# Point mutations in a nanobody against a bacterial phosphatase-domain protein

The target was a bacterial protein containing a tyrosine-specific protein phosphatase domain: MYRFAPASENETIVYGSARPEYNDEKVLQWIEFMQSQGIKRVCCLLTQKKLKKYSNLLDLYQKEFGLKKVCWAPIEDFNLIDSRLLIQNILPFLSEANRQNEKVLVHCSAGIGRTGQVLTAWLVYERGFTNQSAISTVMRIKRNPYEFIVTSAMKGQNPKTAIAQFNSILDDCRIFGENNR

The starting binder was a nanobody (VHH) of 126 residues: EVQLVESGGGVVQPGGSLRLSCAASGFTLDGFFMYWYRQAAGIERELIASISIRGITAYVDSVKGRFTISRDNSENTMYLQMNSLRAEDTGLYYCARLEIDLSDPSKNSVPAELYWGQGTLVTVSS

Modelled complex:
């Protein structure tokens, strides 16, 4: 349920999922589920527009997990992630969870595209994966970090160019991770 | 063996409609990103529409609102419904499959390529 799974088969810290339904009771069930799985931190990729469909999702996350245990890093649906958002916000948040040995959950709407991009970047940044092995690993857990390609098609962009852009972002993440050790 | 066979092209007046088909064999169509491209005389092929594995569709601005991509998984066929056709829509129309296989990601270790059909001709004559 929720497409809840770790970033890789051997990953013990960083997990991915879909969003909860737009219903207060379902949100409470979702929070209970995360707690039952030992999740201590949440990284929410939903935009402000999507968050407004909930009564108080981020406030509930902060109440139940703690103010410093919640990262809001909005990414538009089907968009390529911004490397600055990754390097300055998301990866440091995941890295702190890893240092503290606390499980952290990353979610978008469907738990496929945006979540897939973040989990791929995490594997390259911290777990020593090559770009291709990280992408393949995330795909084996039924995510698709290439889902953003549909938006690139709206501009007539060759899918090979869009794939190269994502790989360039992963290269930046690998270099950043190597420089911070 | 993988095949993509386009059909449904023909001659139509401006403002008319055509429905193109892309019959797929040798693979399951809903496991791949699928595309429609077109090529006018003397121009490189241009992307016009896409459908993702989850069925999410996207269009370039020049066809948005006039063209609709869809698929029928029981017939393993992708479609392009073209309405309000204009002279500038004249060209060869190709379906294409992006060579990224989610069911066996180990096969994606090579750079991604597009697999093309043979094309079907659409002529919009005033």
């Amino acid at each position: 349920m929720y497409r809840f799974a770790p970033a890789s088969e051997n990953e013990t810290i960083v997990y991915g999922s879909a969003r909860p339904e737009y219903n207060d009771e379902k949100v409470l069930q979702w929070i209970e589920f995360m707690q039952s799985q030992g999740i201590k931190r949440v990284c929410c990729l939903l935009t402000q527009k999507k968050l407004k469909k909930y009564s108080n999702l981020l406030d509930l996350y902060q109440k139940e997990f703690g103010l410093k245990k919640v990262c809001w890093a909005p990414i538009e649906d089907f968009n390529l992630i911004d490397s600055r958002l990754l390097i300055q916000n998301i990866l440091p948040f995941l890295s702190e969870a890893n240092r503290q040995n606390e499980k952290v959950l990353v979610h978008c709407s469907a738990g496929i595209g945006r979540t897939g991009q973040v989990l791929t970047a995490w594997l390259v940044y911290e777990r020593g994966f090559t770009n291709q092995s990280a992408i393949s690993t995330v795909m084996r857990i039924k995510r698709n970090p290439y889902e953003f390609i549909v938006t690139s098609a709206m501009k007539g962009q060759n899918p090979k160019t869009a794939i190269a852009q994502f790989n360039s972002i992963l290269d930046d993440c690998r270099i950043f991770g190597e420089n911070n050790r | 063996e993988v095949q993509l066979v386009e059909s449904g092209g023909g001659v139509v007046q401006p403002g008319g409609s055509l429905r193109l088909s892309c019959a797929a064999s040798g693979f399951t169509l809903d496991g791949f990103f699928m595309y429609w491209y077109r090529q006018a005389a003397g121009i490189e092929r241009e992307l016009i529409a896409s459908i993702s594995i989850r069925g999410i569709t996207a269009y370039v601005d020049s066809v948005k609102g006039r063209f609709t991509i869809s698929r029928d998984n029981s017939e393993n066929t992708m479609y392009l419904q073209m309405n309000s056709l204009r002279a500038e829509d004249t060209g060869l129309y190709y379906c294409a499959r992006l060579e990224i296989d989610l069911s066996d990601p180990s096969k994606n270790s090579v750079p991604a390529e597009l697999y093309w059909g043979q094309g079907t001709l659409v002529t919009v004559s005033s």

The site was largely helical, with exposed nonpolar side chains bordered by charged ones. From the binder's second complementarity-determining region (CDR2), Ile56 and Ala58 covered target Val150, while Arg54 paired with target Glu147. Binder Tyr35, Leu98 and Leu114 gathered around target Pro159, and framework Leu47 lay against target Ala153 and Gly156. CDR3 also reached target Met139, Tyr146 and Lys160.

Residues are numbered sequentially along each chain, without an antibody numbering scheme. Each candidate carried one binder mutation and was compared with the current lead, the best design up to that point. Nothing was measured at the bench, and all structures and effects on binding were computed.

## Leu29Phe

Leu29Phe was predicted to destabilize the complex with the target. Leu29, in CDR1, had no persistent contact with the target, yet the phenylalanine candidate could not be placed reliably. The contacts did not explain the loss, although a larger ring might have disturbed the loop's own packing. The starting design remained the current lead.

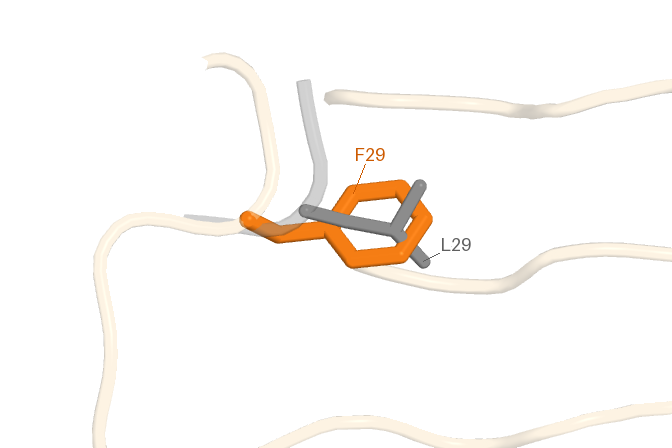
Leu29Phe overlaid on the earlier pose, with the old side chain gray and the new one orange; target residues, blue in close-ups, are too distant to be drawn here. Each close-up shows one of several predicted models, with close polar atoms joined by dashes; the discussion ignores those that don't recur across predictions.

## Ser50Ile

Predicted binding held with Ser50Ile. In CDR2, Ser50 only grazed target Val150 and Ala153, whereas isoleucine packed against Val150. Binder Phe33 gained contact with target Tyr146, and binder Ile100 with target Ile163. However, binder Tyr35 lost target Pro159, and binder Ile56 and Ala58 lost Val150. The added bulk appeared to redistribute packing without a net benefit, and the mutation was not retained.

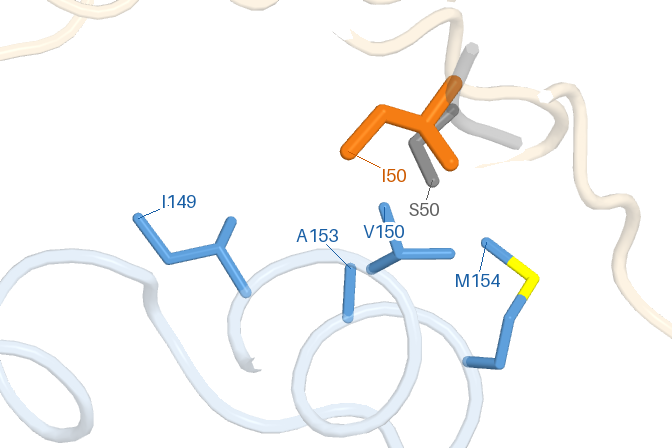
Ser50Ile with target Ile149, Val150, Ala153 and Met154.

## Ser50Gly

Carrying Ser50Gly, the binder was expected to attach less firmly. Glycine removed the small side chain beside target Val150 and Ala153, and no dependable binding arrangement emerged. Since the serine's contacts were marginal, greater backbone flexibility or a small cavity offered a plausible explanation. Serine was kept.

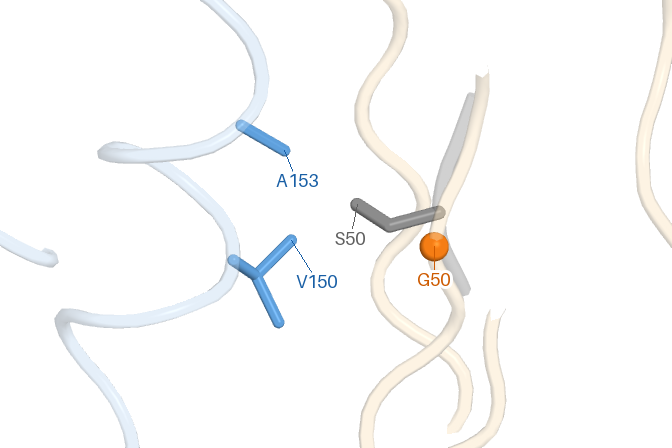
Ser50Gly with target Val150 and Ala153.

## Ile53Phe

Against the current lead, Ile53Phe was a predicted loss for binding. Ile53 of CDR2 made only glancing contact with target Asn144, and with phenylalanine the binder's placement became uncertain. An aromatic ring may have been too large for this polar edge, immediately beside the binder's Arg54. The candidate was discarded.

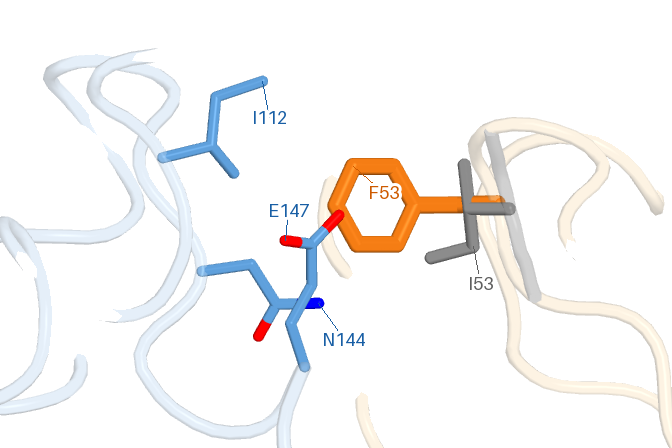
Ile53Phe with target Ile112, Asn144 and Glu147.

## Glu113Gln

The modelled outcome of Glu113Gln for engagement of the target was a loss. Glu113, in CDR3, formed a salt bridge with target Lys160. Glutamine has nearly the same size and can still form hydrogen bonds, so the result suggested that the negative charge mattered. The candidate's own contacts could not be assigned with confidence, and glutamate stayed.

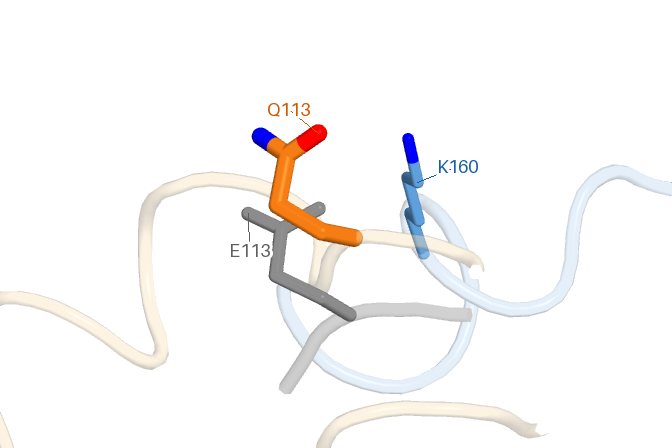
Glu113Gln with target Lys160.

## Ser50Asp

Ser50Asp destabilized the modelled complex. Where serine had sat lightly against target Val150 and Ala153, aspartate gave no well-defined interface. A carboxylate is costly to remove from water, and these nonpolar neighbours probably offered no compensation. Position 50 thus accepted serine or isoleucine more readily than glycine or aspartate, and the current lead was unchanged.

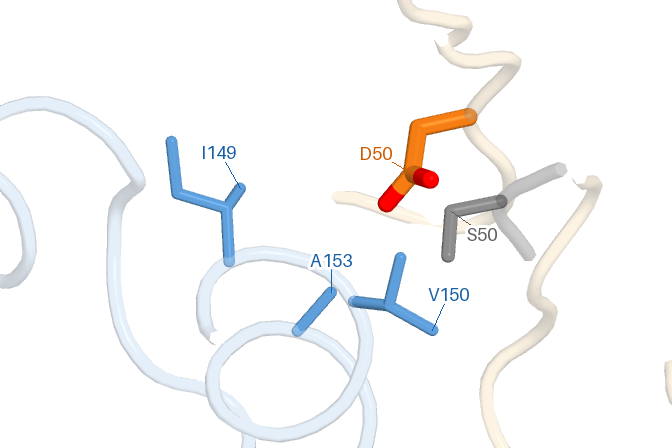
Ser50Asp with target Ile149, Val150 and Ala153.

## Thr57Ile

Computed binding improved with Thr57Ile. This CDR2 position was peripheral in both designs: threonine brushed target Val150, and isoleucine brushed target Met154. Such faint contacts did not account for the gain. Isoleucine preserves threonine's β-branching while removing its hydroxyl, which may have suited the margin of a hydrophobic patch. The candidate became the current lead.

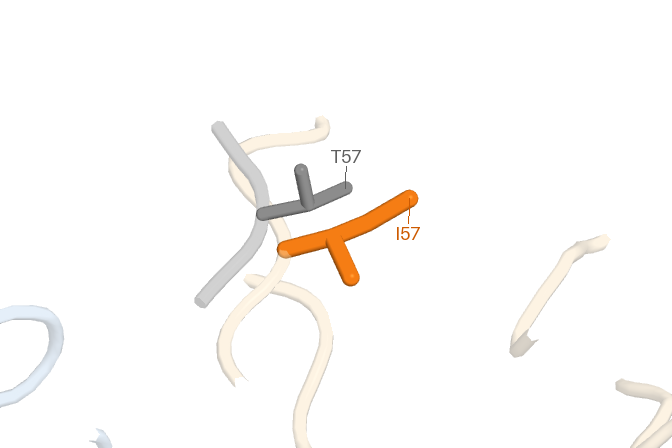
Thr57Ile, with no target residue near enough to be drawn.

## Arg54Val

With Arg54Val, the binder was predicted to attach much less firmly. Arg54 served two roles in CDR2, packing against target Ile112 and forming a salt bridge with target Glu147. Valine has neither the reach nor the charge of arginine, a likely reason why no reliable bound structure was obtained. The mutation was dropped.

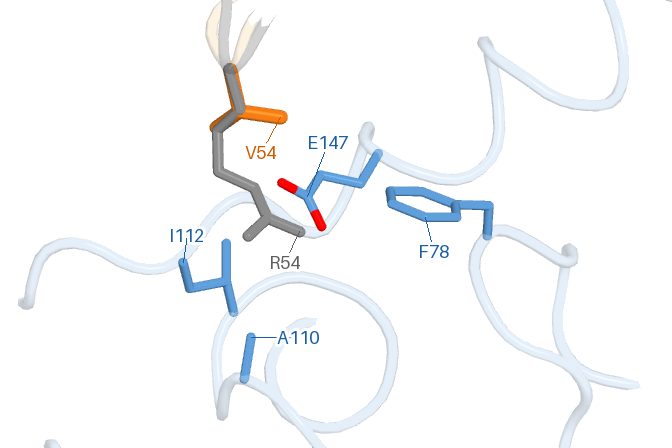
Arg54Val overlaid on the earlier pose, with target Phe78, Ala110, Ile112 and Glu147.

## Arg54Ser

Relative to the current lead, Arg54Ser was a large loss in predicted binding. The interface was again poorly defined. A short hydroxyl side chain presumably could replace neither the packing on target Ile112 nor the ion pair with target Glu147, so polarity alone seemed insufficient. Arginine was retained.

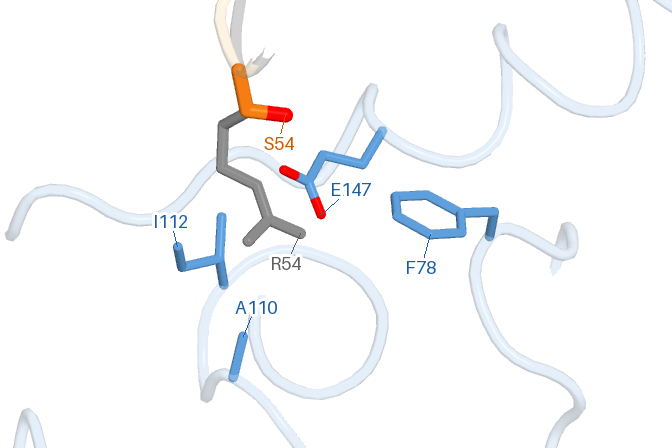
Arg54Ser overlaid on the earlier pose, with target Phe78, Ala110, Ile112 and Glu147.

## Leu114Asp

For engagement of the target, Leu114Asp brought a severe computed loss. Leu114, late in CDR3, rested on target Pro159, whereas the aspartate candidate had no trustworthy placement. The proline ring presents a nonpolar surface, and the mutation probably both removed favorable packing and left a charge without a partner. It was not carried forward.

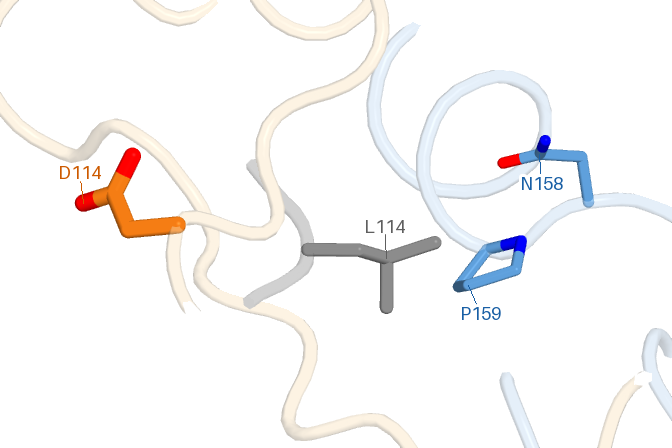
Leu114Asp overlaid on the earlier pose, with target Asn158 and Pro159.

## Ile53Pro

Ile53Pro was predicted to stabilize the complex. Proline, like isoleucine, scarcely touched target Asn144, so no new contact explained the improvement. Its ring restricts the backbone and may have steadied CDR2 next to binder Arg54. Together with the phenylalanine result, this suggested a preference for a compact residue. The new current lead carried Thr57Ile and Ile53Pro.

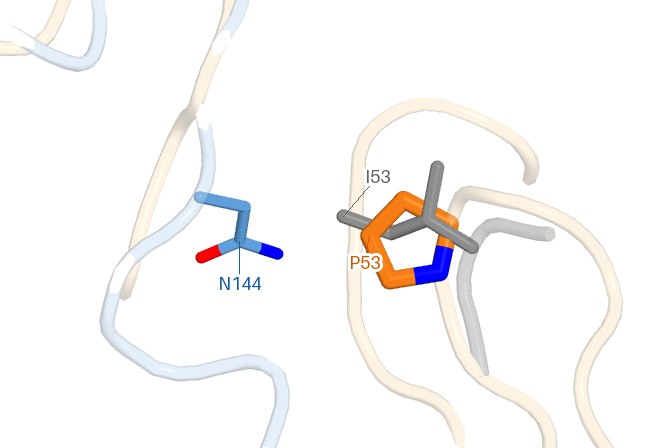
Ile53Pro with target Asn144.

## Pro105Asp

Modelled binding improved greatly with Pro105Asp. In CDR3, Pro105 had packed against target Ser136, Met139 and Arg140, with a hydrogen bond from its backbone to Ser136. Aspartate instead lay against target Ser133 and made a backbone hydrogen bond to target Thr130, near the start of the same helix.

Other contacts shifted as well. The backbone of binder Asp101 gained a hydrogen bond to target Gln132, binder Leu102 exchanged target Asn144 for Gln132, and binder Arg54 added packing against target Glu147. Aspartate formed no salt bridge, so the benefit may have come from releasing proline's constraint and letting the loop settle on a polar surface. The mutation joined the current lead.

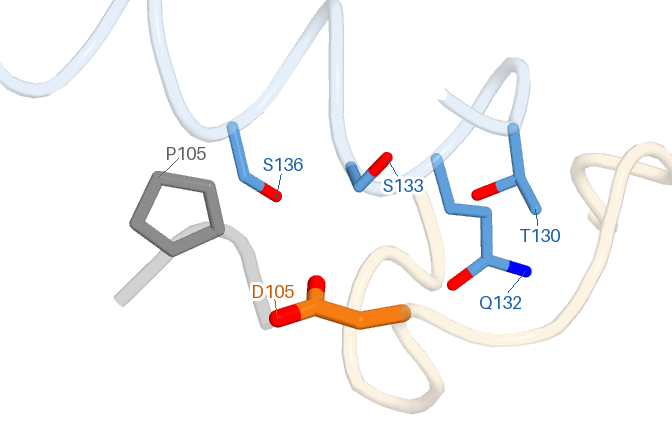
Pro105Asp, with the old binder overlaid on the new pose, beside target Thr130, Gln132, Ser133 and Ser136.

## Asp104Asn

Carrying Asp104Asn, the binder was expected to attach about as firmly as before. Both residues hydrogen-bonded to target Gln132 through the CDR3 backbone. That bond does not require a charged side chain, which probably explained the tolerance. The current lead kept aspartate.

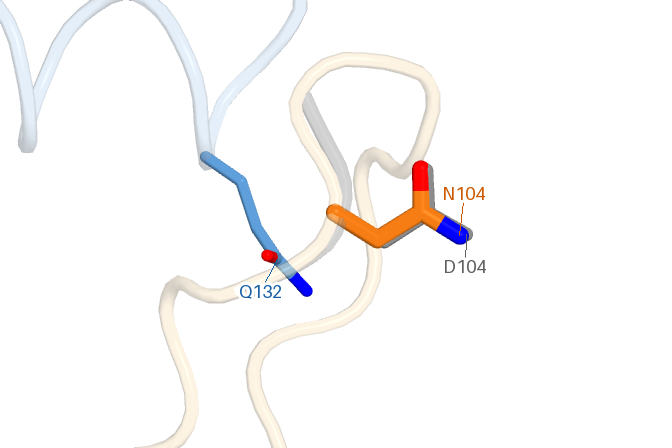
Asp104Asn with target Gln132.

## Asp101Asn

Compared with the current lead, Asp101Asn was neither a clear gain nor a clear loss in predicted binding. The backbone hydrogen bond from this CDR3 residue to target Gln132 survived the exchange of carboxylate for amide. The charge appeared dispensable, but the mutation offered no advantage and was not adopted.

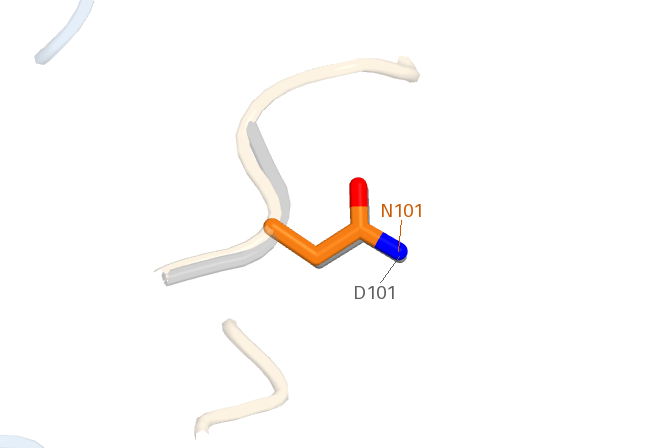
Asp101Asn, with no target residue near enough to be drawn.

## Arg54His

The predicted outcome of Arg54His for target engagement was a loss. Histidine preserved the packing against target Ile112 but gave up both the packing and the salt bridge with target Glu147. Being shorter and mostly uncharged at neutral pH, it seemed to fill only one of arginine's roles. Arginine therefore remained.

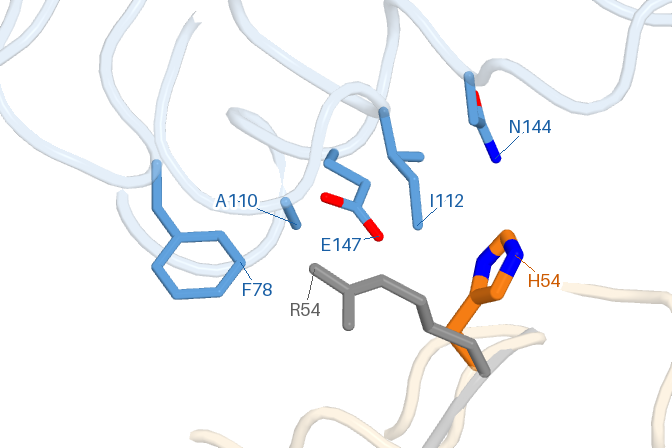
Arg54His with target Phe78, Ala110, Ile112, Asn144 and Glu147.

## Ser109Asp

Ser109Asp left the computed stability of the complex essentially unchanged. Serine and aspartate each made a backbone hydrogen bond from CDR3 to target Gln132, and the added charge found no ionic partner. The contact was apparently indifferent to this exchange, and the mutation was not kept.

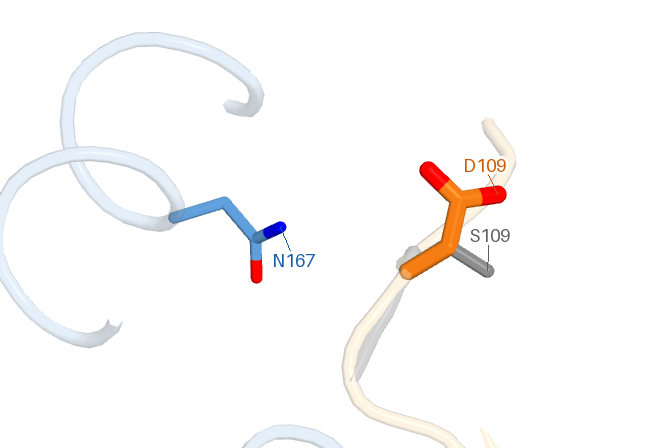
Ser109Asp with target Asn167.

## The resulting design

The best design combined Ile53Pro, Thr57Ile and Pro105Asp, and was predicted to bind far better than the starting nanobody, with a confidently modelled interface. Its sequence was: EVQLVESGGGVVQPGGSLRLSCAASGFTLDGFFMYWYRQAAGIERELIASISPRGIIAYVDSVKGRFTISRDNSENTMYLQMNSLRAEDTGLYYCARLEIDLSDDSKNSVPAELYWGQGTLVTVSS

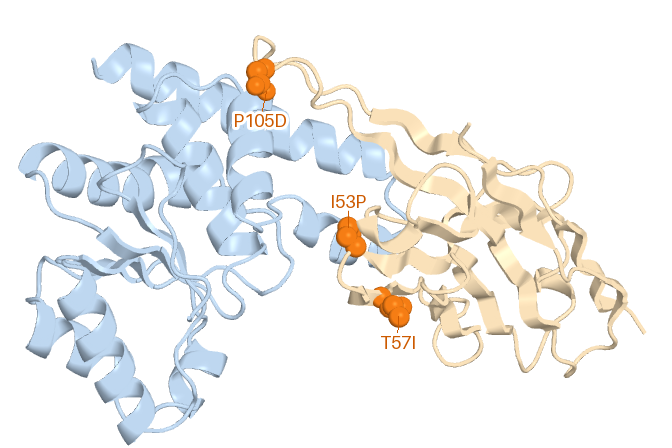
The final complex, with the target pale blue, the binder pale orange and the mutated side chains as orange spheres.

## What the predictions favored

The predictions favored a hydrophobic interface flanked by charge pairs. Binder position 54 called for a long, positive side chain reaching target Ile112 and Glu147, position 113 for a carboxylate opposite target Lys160, and position 114 for a nonpolar residue on target Pro159. Binder Phe33, Tyr35, Leu47, Ile56, Ala58, Leu98, Ile100 and Leu102 supplied further packing, although none was varied.

In CDR3, aspartate was strongly preferred to proline at 105, with the loop's backbone bonding to target Thr130 and Gln132. Individual changes of charge at binder positions 101, 104 and 109 made little difference. In CDR2, proline at 53 and isoleucine at 57 were favored despite minimal target contact. The binder changes to avoid were phenylalanine at 29 or 53, glycine or aspartate at 50, aspartate at 114, and replacements that removed the salt bridge at 54 or 113.